The target is a DUF3263 domain-containing protein: MPLTDTDRALLDFESQWQRHGGAKEEAIRAELALTPARYYQLLGRLIDTAEAQAYDPMLVKRLRRLREERLRDRAARVRLG

The starting antibody Fv, with heavy (H:) and light (L:) chains each numbered sequentially, is: VH: QVQLVQSGAEVKKPGSSVKVSCKASGGSFRLPFISWVRQAPGQGLEWMGGIATLLKLTNYAQKFQGRVTITADESTSTAYMELSSLRSEDTAVYYCARKTITGEQGELEVIWGQGTMVTVSS VL: DIQMTQSPSTLSASVGDRVTITCRASQSIDDYLAWYQQKPGKAPKLLIYKSSTLASGVPSRFSGSGSGTEFTLTISSLQPDDFATYYCQQWFSTIYTFGGGTKVEIK

A model of the two together, with the target as the first chain:
């Protein structure tokens, strides 16, 4: 499936806000009319596609790596807790 | 430098519809999110709904759900708000507003249109 | 929708007075609260966002505070230009509700 305009807009928005900070959450709410939870849900599904990887391979690779690190960290806390 | 210019005043009969336009001018800026806000004479501000133009995502306040339709035409940098089944209580000034986050510090910028008076009378 | 309750609805004050307006949210909105000033016949003007950050060009006599569900706008020494109606707005949810407004009138 080719990327939609919406898909490209999400990837471009993420690329613009590469370093996560307070301003990114404000921009998600003010400019996209999404909660951060919904935004990351949509982005997470999008970065698992070959089309997104072809569009911005470095961004997608970095985002997949960060997601895997978070899953590893969460699993470690559950094991200890 | 971005300005929001709204369409002119309208007088409508009950039961009809009105469609107000809001055009961005004065630069290369897009309309990332456009809200519509109304104010009846002597009353407070009432948020009606908005559109995230990049995502084509609309959100409507519960009070207006089913009666309001907000759209955007990116090629003309224009947003529209259509309100149907008009009643006298819909007599109000209707504003469009654009919210953006600018700079590294995350400054909120809000730009308002001049307002459009819609009068609903028999 | 998140309901925003402003109080008082009307406030009479003299030039030089310290004025405090409150806004309460029906659920936590963290600090995603904006304050607007509106004069008759004009569009609202942003004063404060993220609860306490002054917008560009806004006089320092305006300040905001609060987080969660309770917020205040304070004018430390009321000036003639400050007689207006003030609105809070939450932008935490995707439905950006306003408070009912507070009209500040000359005593």

All structures and effects on binding described here are computed rather than measured, and would need confirming by experiment.

## Mutant 1: H:P32I/L:F92Q

H:P32, in CDR-H1, rests against target E31. L:F92, in CDR-L3, lies against target R29 and hydrogen bonds to it through its backbone. Replacing both is predicted to destabilize the complex strongly.

H:I32 only grazes E31, and L:Q92 keeps the backbone bond but loses the side-chain contact. Either loss may contribute, and the starting design remains the best design so far.

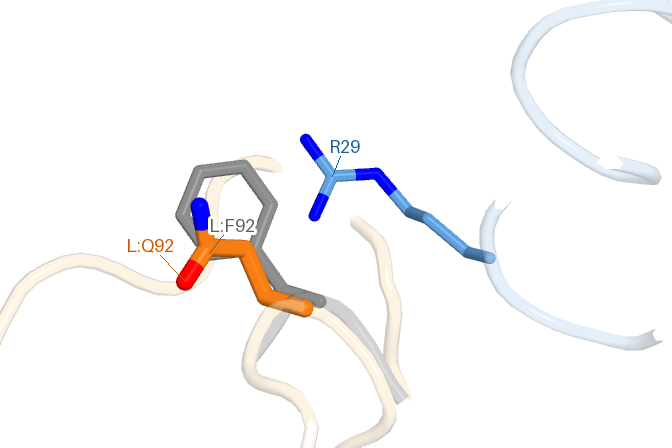
L:F92Q beside target R29, with the old side chain in gray, the new one in orange and the target in blue. Only one of the repeated predictions is pictured each time, with dashes for its possible hydrogen bonds; some don't hold up in repeat predictions, and the text doesn't count them.

## Mutant 2: H:P32M/H:L57I/H:L108F/L:Y32S

H:P32 contacts target E31, H:L57 contacts L34, and H:L108 brushes A30. L:Y32, in CDR-L1, covers E25, E26 and R29 and hydrogen bonds to E25. This set is predicted to be very harmful.

No reliable bound arrangement emerges, so the new contacts are unknown. Serine is too small to cover what the tyrosine ring did, which is one possible cause.

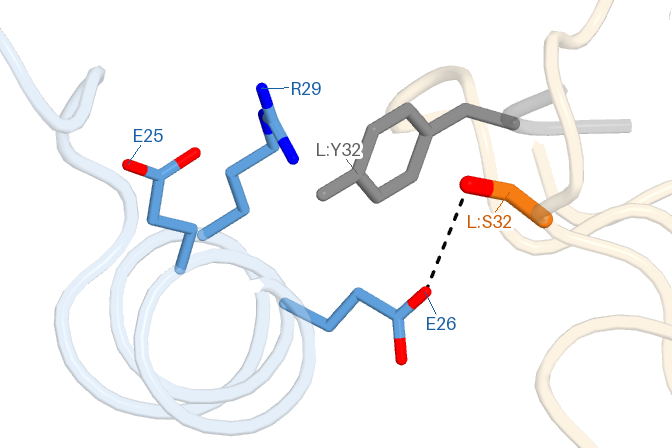
L:Y32S with target E25, E26 and R29.

## Mutant 3: H:P32S/L:S93V

H:P32 lies against target E31, while L:S93 has no lasting contact with the target. The pair is predicted to destabilize the complex.

H:S32 makes only faint contact with E31, as does L:V93 with R29. A new salt bridge from H:R30 to target D12 is not enough to compensate. Proline may help by holding CDR-H1 in a shape that meets E31.

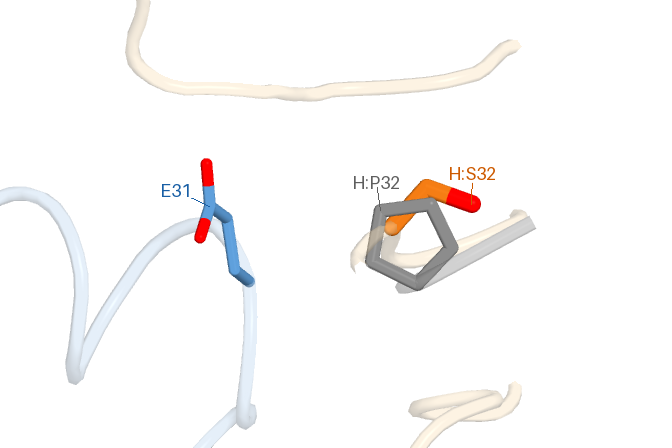
H:P32S next to target E31.

## Mutant 4: H:F33I/H:T100S/L:T94R/L:Y96L

H:F33 sits against target E31 and A33, and H:T100 skims E31. L:T94 contacts L34, and L:Y96 hydrogen bonds to the backbone of R29. The prediction is a large loss of stability.

H:I33 keeps its partners and adds A30, and H:S100 changes little. However, L:R94 leaves L34, L:L96 falls out of contact, and L:W91 loses A30. The damage probably lies in CDR-L3, where a charged arginine is a poor partner for the target's leucine.

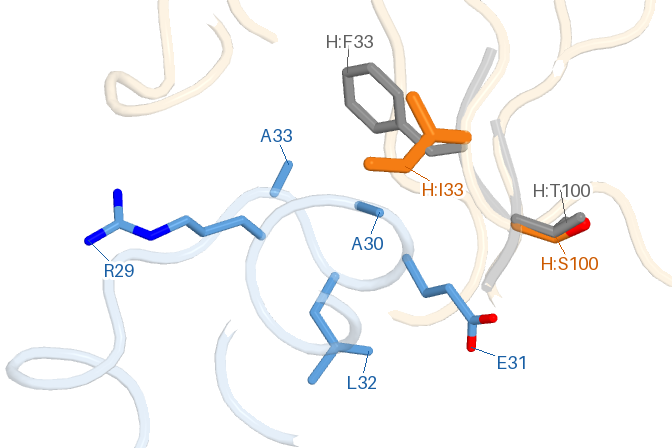
H:F33I and H:T100S facing target R29 through A33.

## Mutant 5: H:F33D/H:K99L/H:G106M/L:W91N

H:F33 contacts target E31 and A33, and L:W91 contacts E26 and A30. In CDR-H3, H:K99 lightly meets A30 and E31, and H:G106 is just within reach of A23. Together these mutations are predicted to be very harmful.

The complex cannot be modelled with confidence. Exchanging a lysine for a leucine and adding an aspartate near the acidic E31 may be electrostatically costly, and asparagine cannot replace the broad face of tryptophan.

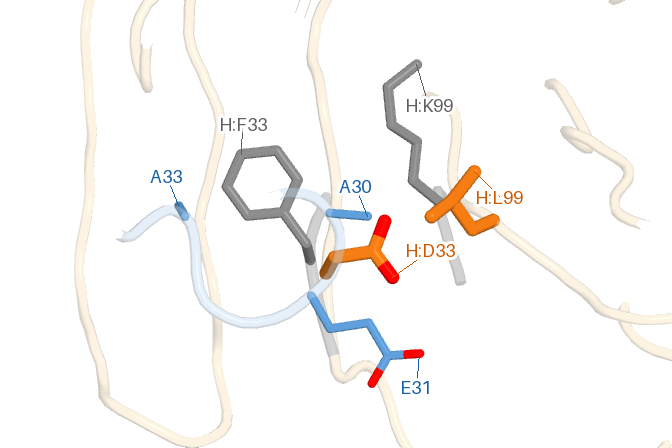
H:F33D and H:K99L, laid onto the earlier design's pose, with target A30, E31 and A33.

## Mutant 6: H:L55Y/H:E104Q/H:G106S/L:F92L

H:L55, in CDR-H2, nestles among target T6, L10, L32 and L34. H:E104 and H:G106 graze A23, and L:F92 engages R29. The combination is predicted to destabilize the complex severely.

Its placement on the target is uncertain. H:L55Y is a plausible culprit, since a long, flat tyrosine with a polar tip may fit poorly into a cluster of leucines.

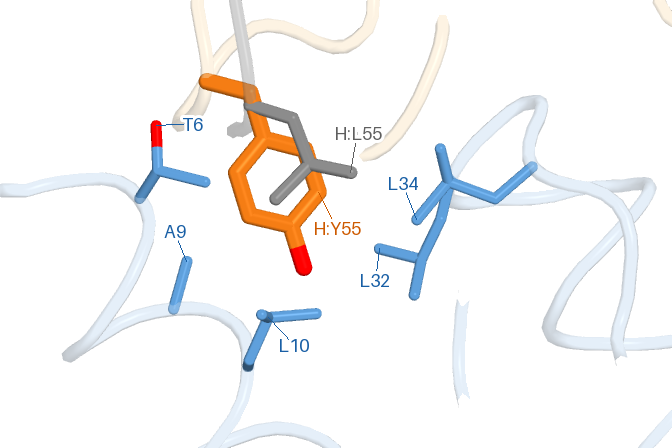
H:L55Y among target T6, A9, L10, L32 and L34.

## Mutant 7: H:N59S/H:L108T/L:Y32L/L:Y96R

H:N59 and H:L108 make marginal contact with target A33 and A30, respectively. L:Y32 spans E25, E26 and R29, and L:Y96 bonds to the R29 backbone. This mutant is predicted to be harmful.

Both heavy-chain positions lose touch with the target, and L:L32 reaches only R29. L:R96 hydrogen bonds to the backbones of R29 and A30, but this apparently cannot offset the losses, including the ring's coverage of the glutamates.

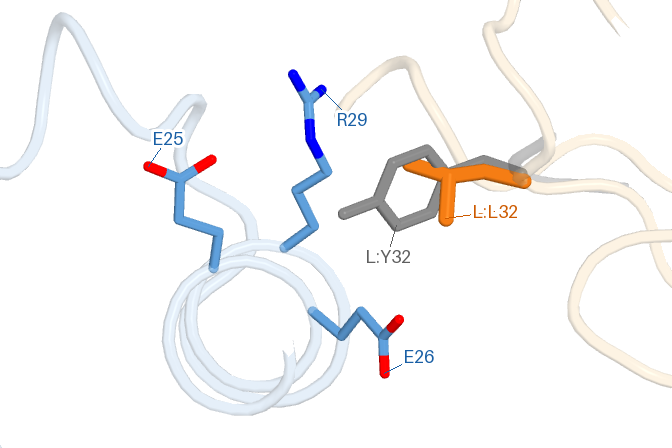
L:Y32L with target E25, E26 and R29.

## Mutant 8: H:A52S/L:Y32W

H:A52, in CDR-H2, contacts target L32, and L:Y32 lies across E25, E26 and R29. Changing them is predicted to be harmless, with no clear gain.

H:S52 still meets L32, and L:W32 covers the same residues without the hydrogen bond to E25. The salt bridge from L:K50 to E26 also disappears, and L:W91 takes over side-chain contact with R29 from L:F92. An aromatic face at L:32 seems to matter more than the hydroxyl. The starting design is kept.

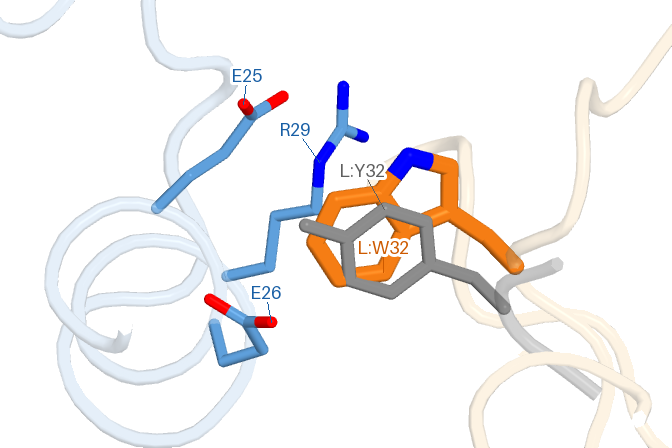
L:Y32W against target E25, E26 and R29.

## Mutant 9: H:F33L/H:G106S

H:F33 contacts target E31 and A33, while H:G106 hardly reaches A23. The predicted stability of the complex is essentially unchanged.

H:L33 settles against A30 and E31, and H:T100 gains a hydrogen bond to E31. H:S106 approaches W17, A23 and E26 without firm contact. The ring at H:33 thus appears dispensable, though this mutant is not carried forward.

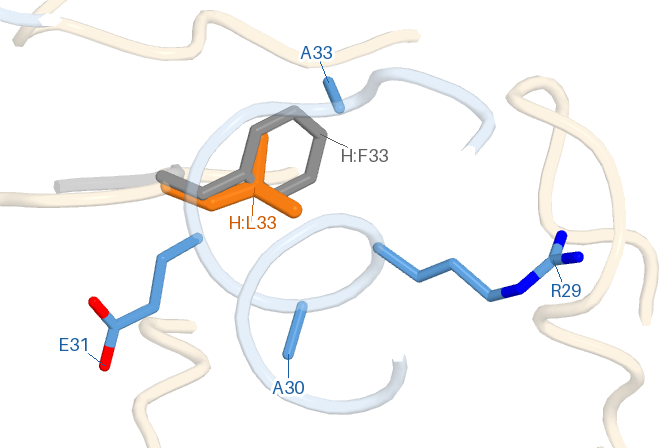
H:F33L near target R29, A30, E31 and A33.

## Mutant 10: H:L54Y/H:L55P/H:G103Q/L:Y32S

H:L54 contacts target L32, beside H:L55 in its cluster of T6, L10, L32 and L34. H:G103 has no stable partner, and L:Y32 covers E25, E26 and R29. A large destabilization is predicted.

No dependable binding mode is found. Proline may distort CDR-H2 while giving up the leucine's hydrophobic reach, and the ring at L:32 is missing too, so the blame cannot be assigned.

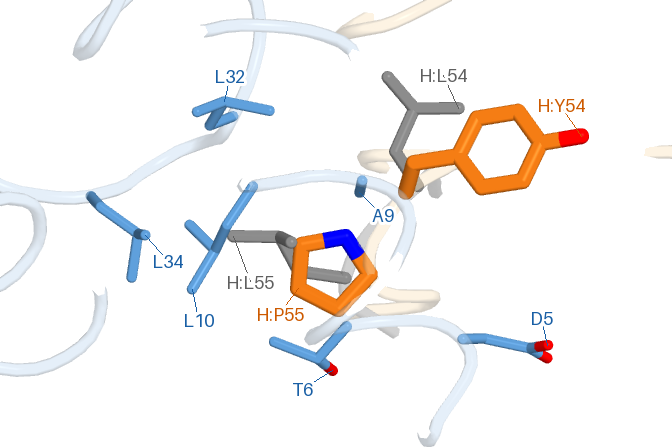
H:L55P and H:L54Y with target D5, T6, A9, L10, L32 and L34.

## Mutant 11: H:F33G/H:G106L

H:F33 rests on target E31 and A33, and H:G106 has only a glancing contact with A23. These mutations are predicted to stabilize the complex.

H:L106 now fits against W17, H20 and A23. H:G33 merely skims A30 and E31, and both H:I101 and L:W91 lose A30. The likely gain is that leucine buries ring and methyl surfaces that glycine cannot cover, although the extra room at H:33 may also help. Both mutations are kept, making this the best design so far.

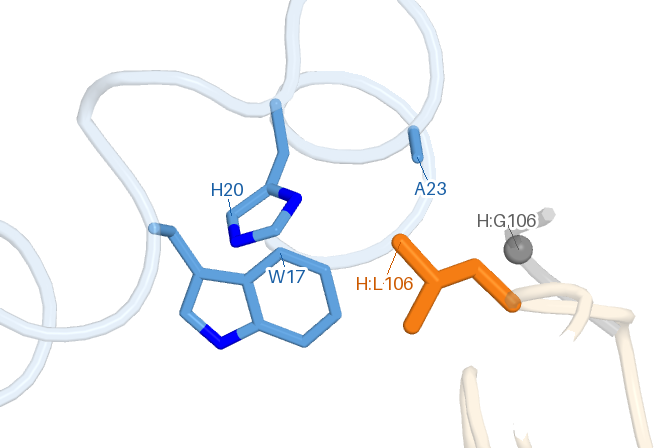
H:G106L with target W17, H20 and A23.

## Mutant 12: H:A52F/H:T100K

In the best design so far, H:A52 contacts target L32 and A33, and H:T100 brushes E31. The double mutant is predicted to be harmful.

H:F52 keeps the same partners, and H:K100 forms no salt bridge with E31. Meanwhile H:P32 loses E31, L:T94 loses L34, and H:N59 loses a hydrogen bond to the A33 backbone. The bulky ring may push its neighbors away from the target.

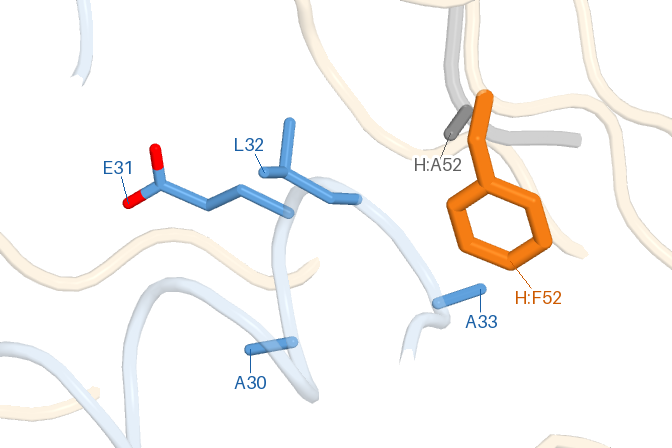
H:A52F facing target A30, E31, L32 and A33.

## Mutant 13: H:P32V/H:A52N/H:L55Y/H:I101H

H:P32 contacts target E31, H:A52 contacts L32 and A33, and H:L55 contacts L10, L32 and L34. H:I101 lies against W17, E26 and A27, with a backbone hydrogen bond to E31. Mutating them all is predicted to destabilize the complex.

H:H101 adds hydrogen bonds to E26 and E31, and H:N52 bonds to the L32 backbone. But H:Y55 leaves the leucine cluster for T6 and L42, H:V32 hardly meets E31, and H:L57 loses L34. The added polar contacts seem not to repay the lost hydrophobic ones.

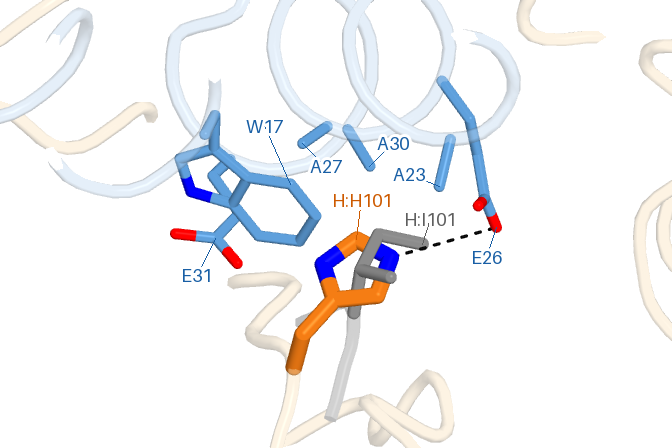
H:I101H among target W17, A23, E26, A27, A30 and E31.

## Mutant 14: H:P32A/L:Y49L/L:F92L/L:Y96Q

H:P32 contacts target E31, and the framework residue L:Y49 grazes E26. L:F92 lies along R29, and both it and L:Y96 hydrogen bond to that residue. The set is predicted to be harmless, but no better than the best design so far, which is retained.

H:A32 and L:L92 preserve the old contacts, while L:L49 and L:Q96 disengage. H:R30 gains a salt bridge to E31, perhaps balancing the losses. Neither the proline, the phenylalanine nor the L:Y96 bond appears essential.

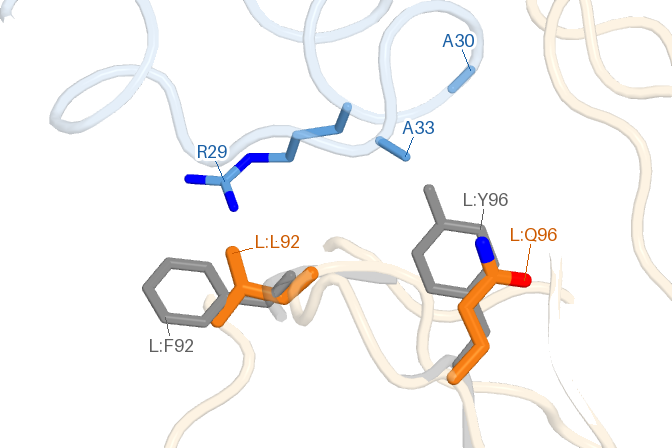
L:F92L and L:Y96Q near target R29, A30 and A33.

## Mutant 15: H:A52S/H:I101V/L:Y32W/L:Y96W

H:A52 contacts target L32 and A33, and H:I101 meets W17, E26, A27 and E31. L:Y32 now covers E26 and R29, and L:Y96 bonds to the R29 backbone. This combination is predicted to be helpful.

H:S52 hydrogen bonds to the E31 backbone, and H:V101 keeps the isoleucine's contacts. L:W32 extends to E25, L:W96 trades its hydrogen bond for contact with A30, and L:Y49 closes on E26, although the L:K50 salt bridge is lost. H:A52S/L:Y32W was neutral in mutant 8, so the gain may come from the other mutations or depend on the new background. The whole set is carried into the best design so far.

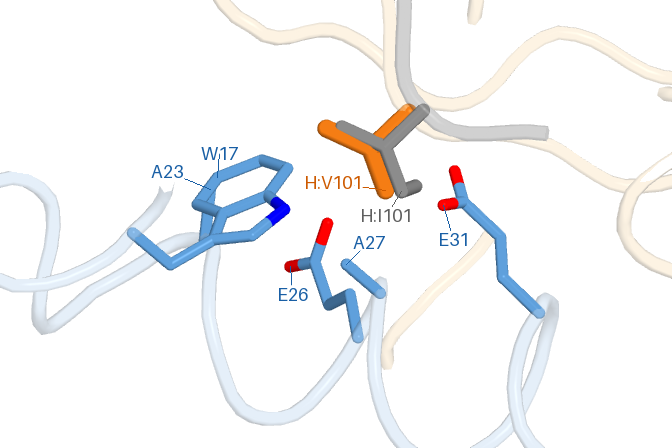
H:I101V with target W17, A23, E26, A27 and E31.

## Mutant 16: H:G33Y/L:T94V

H:G33 is in faint contact with target A30 and E31, and L:T94 rests against L34. The pair is predicted to destabilize the complex.

L:V94 still meets L34, and H:Y33 contacts E31 and A33 as the original phenylalanine did. However, H:S52 and H:N59 lose their hydrogen bonds to the target backbone, and H:L57 loses A33. A ring at H:33 may keep CDR-H2 from approaching closely.

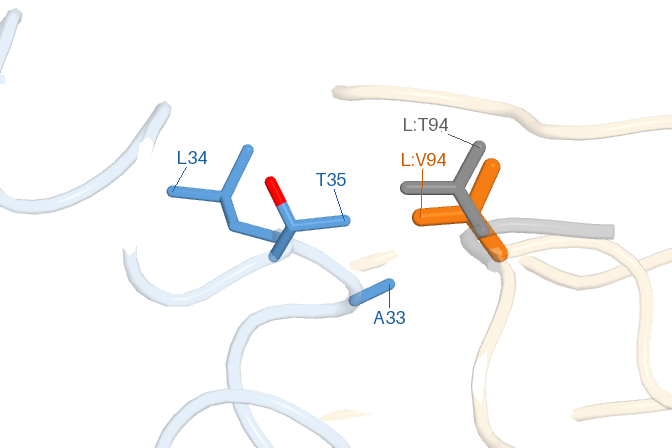
L:T94V beside target A33, L34 and T35.

## Mutant 17: H:S52F/H:L54R/H:L57W/H:V101M

H:S52 bonds to the backbone of target E31 and, like H:L54, contacts L32. H:L57 covers A33 and L34, and H:V101 sits against W17, E26 and A27. These mutations are predicted to be very harmful.

H:M101 keeps the valine's contacts, H:R54 reaches F13 and Q16, and H:W57 bonds to the L32 backbone. Yet H:F52 cannot make the serine's hydrogen bond, and that of H:N59 disappears too. Crowding in CDR-H2 is a likely cause, though the contacts do not fully explain so large a loss.

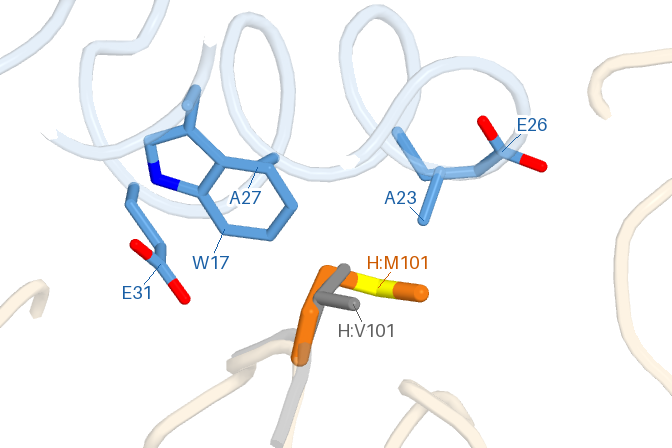
H:V101M with target W17, A23, E26, A27 and E31.

## Mutant 18: H:G103Q/L:F92Y

H:G103 has no persistent target contact, and L:F92 now holds target R29 only through its backbone. The predicted effect is neutral, and neither mutation is kept.

L:Y92 retains the backbone bond, which needs no particular side chain. H:Q103 reaches Q16 and W17, but these contacts bring no evident benefit.

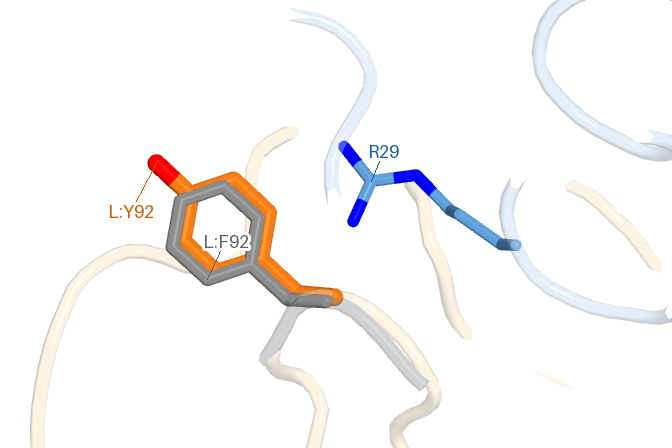
L:F92Y beside target R29.

## The resulting design and the target's preferences

Mutant 15 is the best overall. It carries H:F33G/H:A52S/H:I101V/H:G106L/L:Y32W/L:Y96W, has a confidently modelled interface, and is predicted to be far more stable in complex than the starting design.

Its sequence is: VH: QVQLVQSGAEVKKPGSSVKVSCKASGGSFRLPGISWVRQAPGQGLEWMGGISTLLKLTNYAQKFQGRVTITADESTSTAYMELSSLRSEDTAVYYCARKTVTGEQLELEVIWGQGTMVTVSS VL: DIQMTQSPSTLSASVGDRVTITCRASQSIDDWLAWYQQKPGKAPKLLIYKSSTLASGVPSRFSGSGSGTEFTLTISSLQPDDFATYYCQQWFSTIWTFGGGTKVEIK

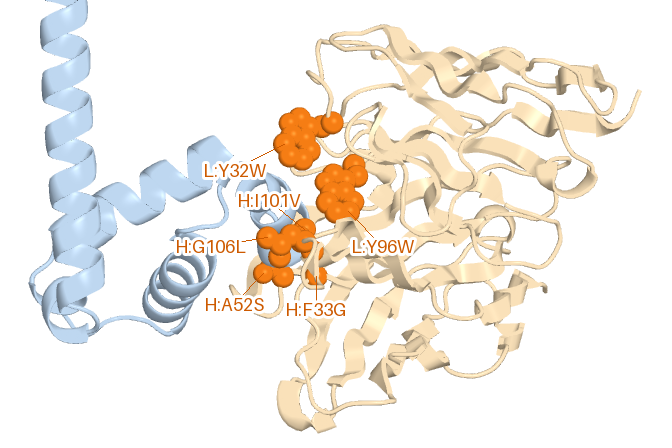
The final complex, with the target in pale blue, the binder in pale orange and the mutated side chains as orange spheres.

The predictions favor a binder that wraps the target helix running through E25 to L32 and covers the hydrophobic surface on either side. Most mutations were tested in groups, so the preferences at single positions are inferences.

Around target L10, L32 and L34, they favor leucines at H:54, H:55 and H:57. Small residues at H:33 and H:52, namely glycine and serine, appear to let H:S52 and H:N59 bond to the target backbone. Around W17, the preferred side chains are aliphatic: leucine at H:106, which also meets H20 and A23, and valine or isoleucine at H:101, whose backbone bonds to E31. Proline or alanine at H:32 maintains contact with E31.

Although target E25, E26 and R29 are charged, the predictions favor covering them and A30 with aromatic rings, using tryptophans at L:32, L:91 and L:96. L:92 supplies a backbone hydrogen bond and tolerates phenylalanine, leucine or tyrosine, while L:T94 contacts L34.

The predictions argue against bulk at H:52, tyrosine or proline at H:55, a small or aliphatic residue at L:32, and restoring a ring at H:33. Added hydrogen bonds and salt bridges are not expected to help when they come at the cost of close packing.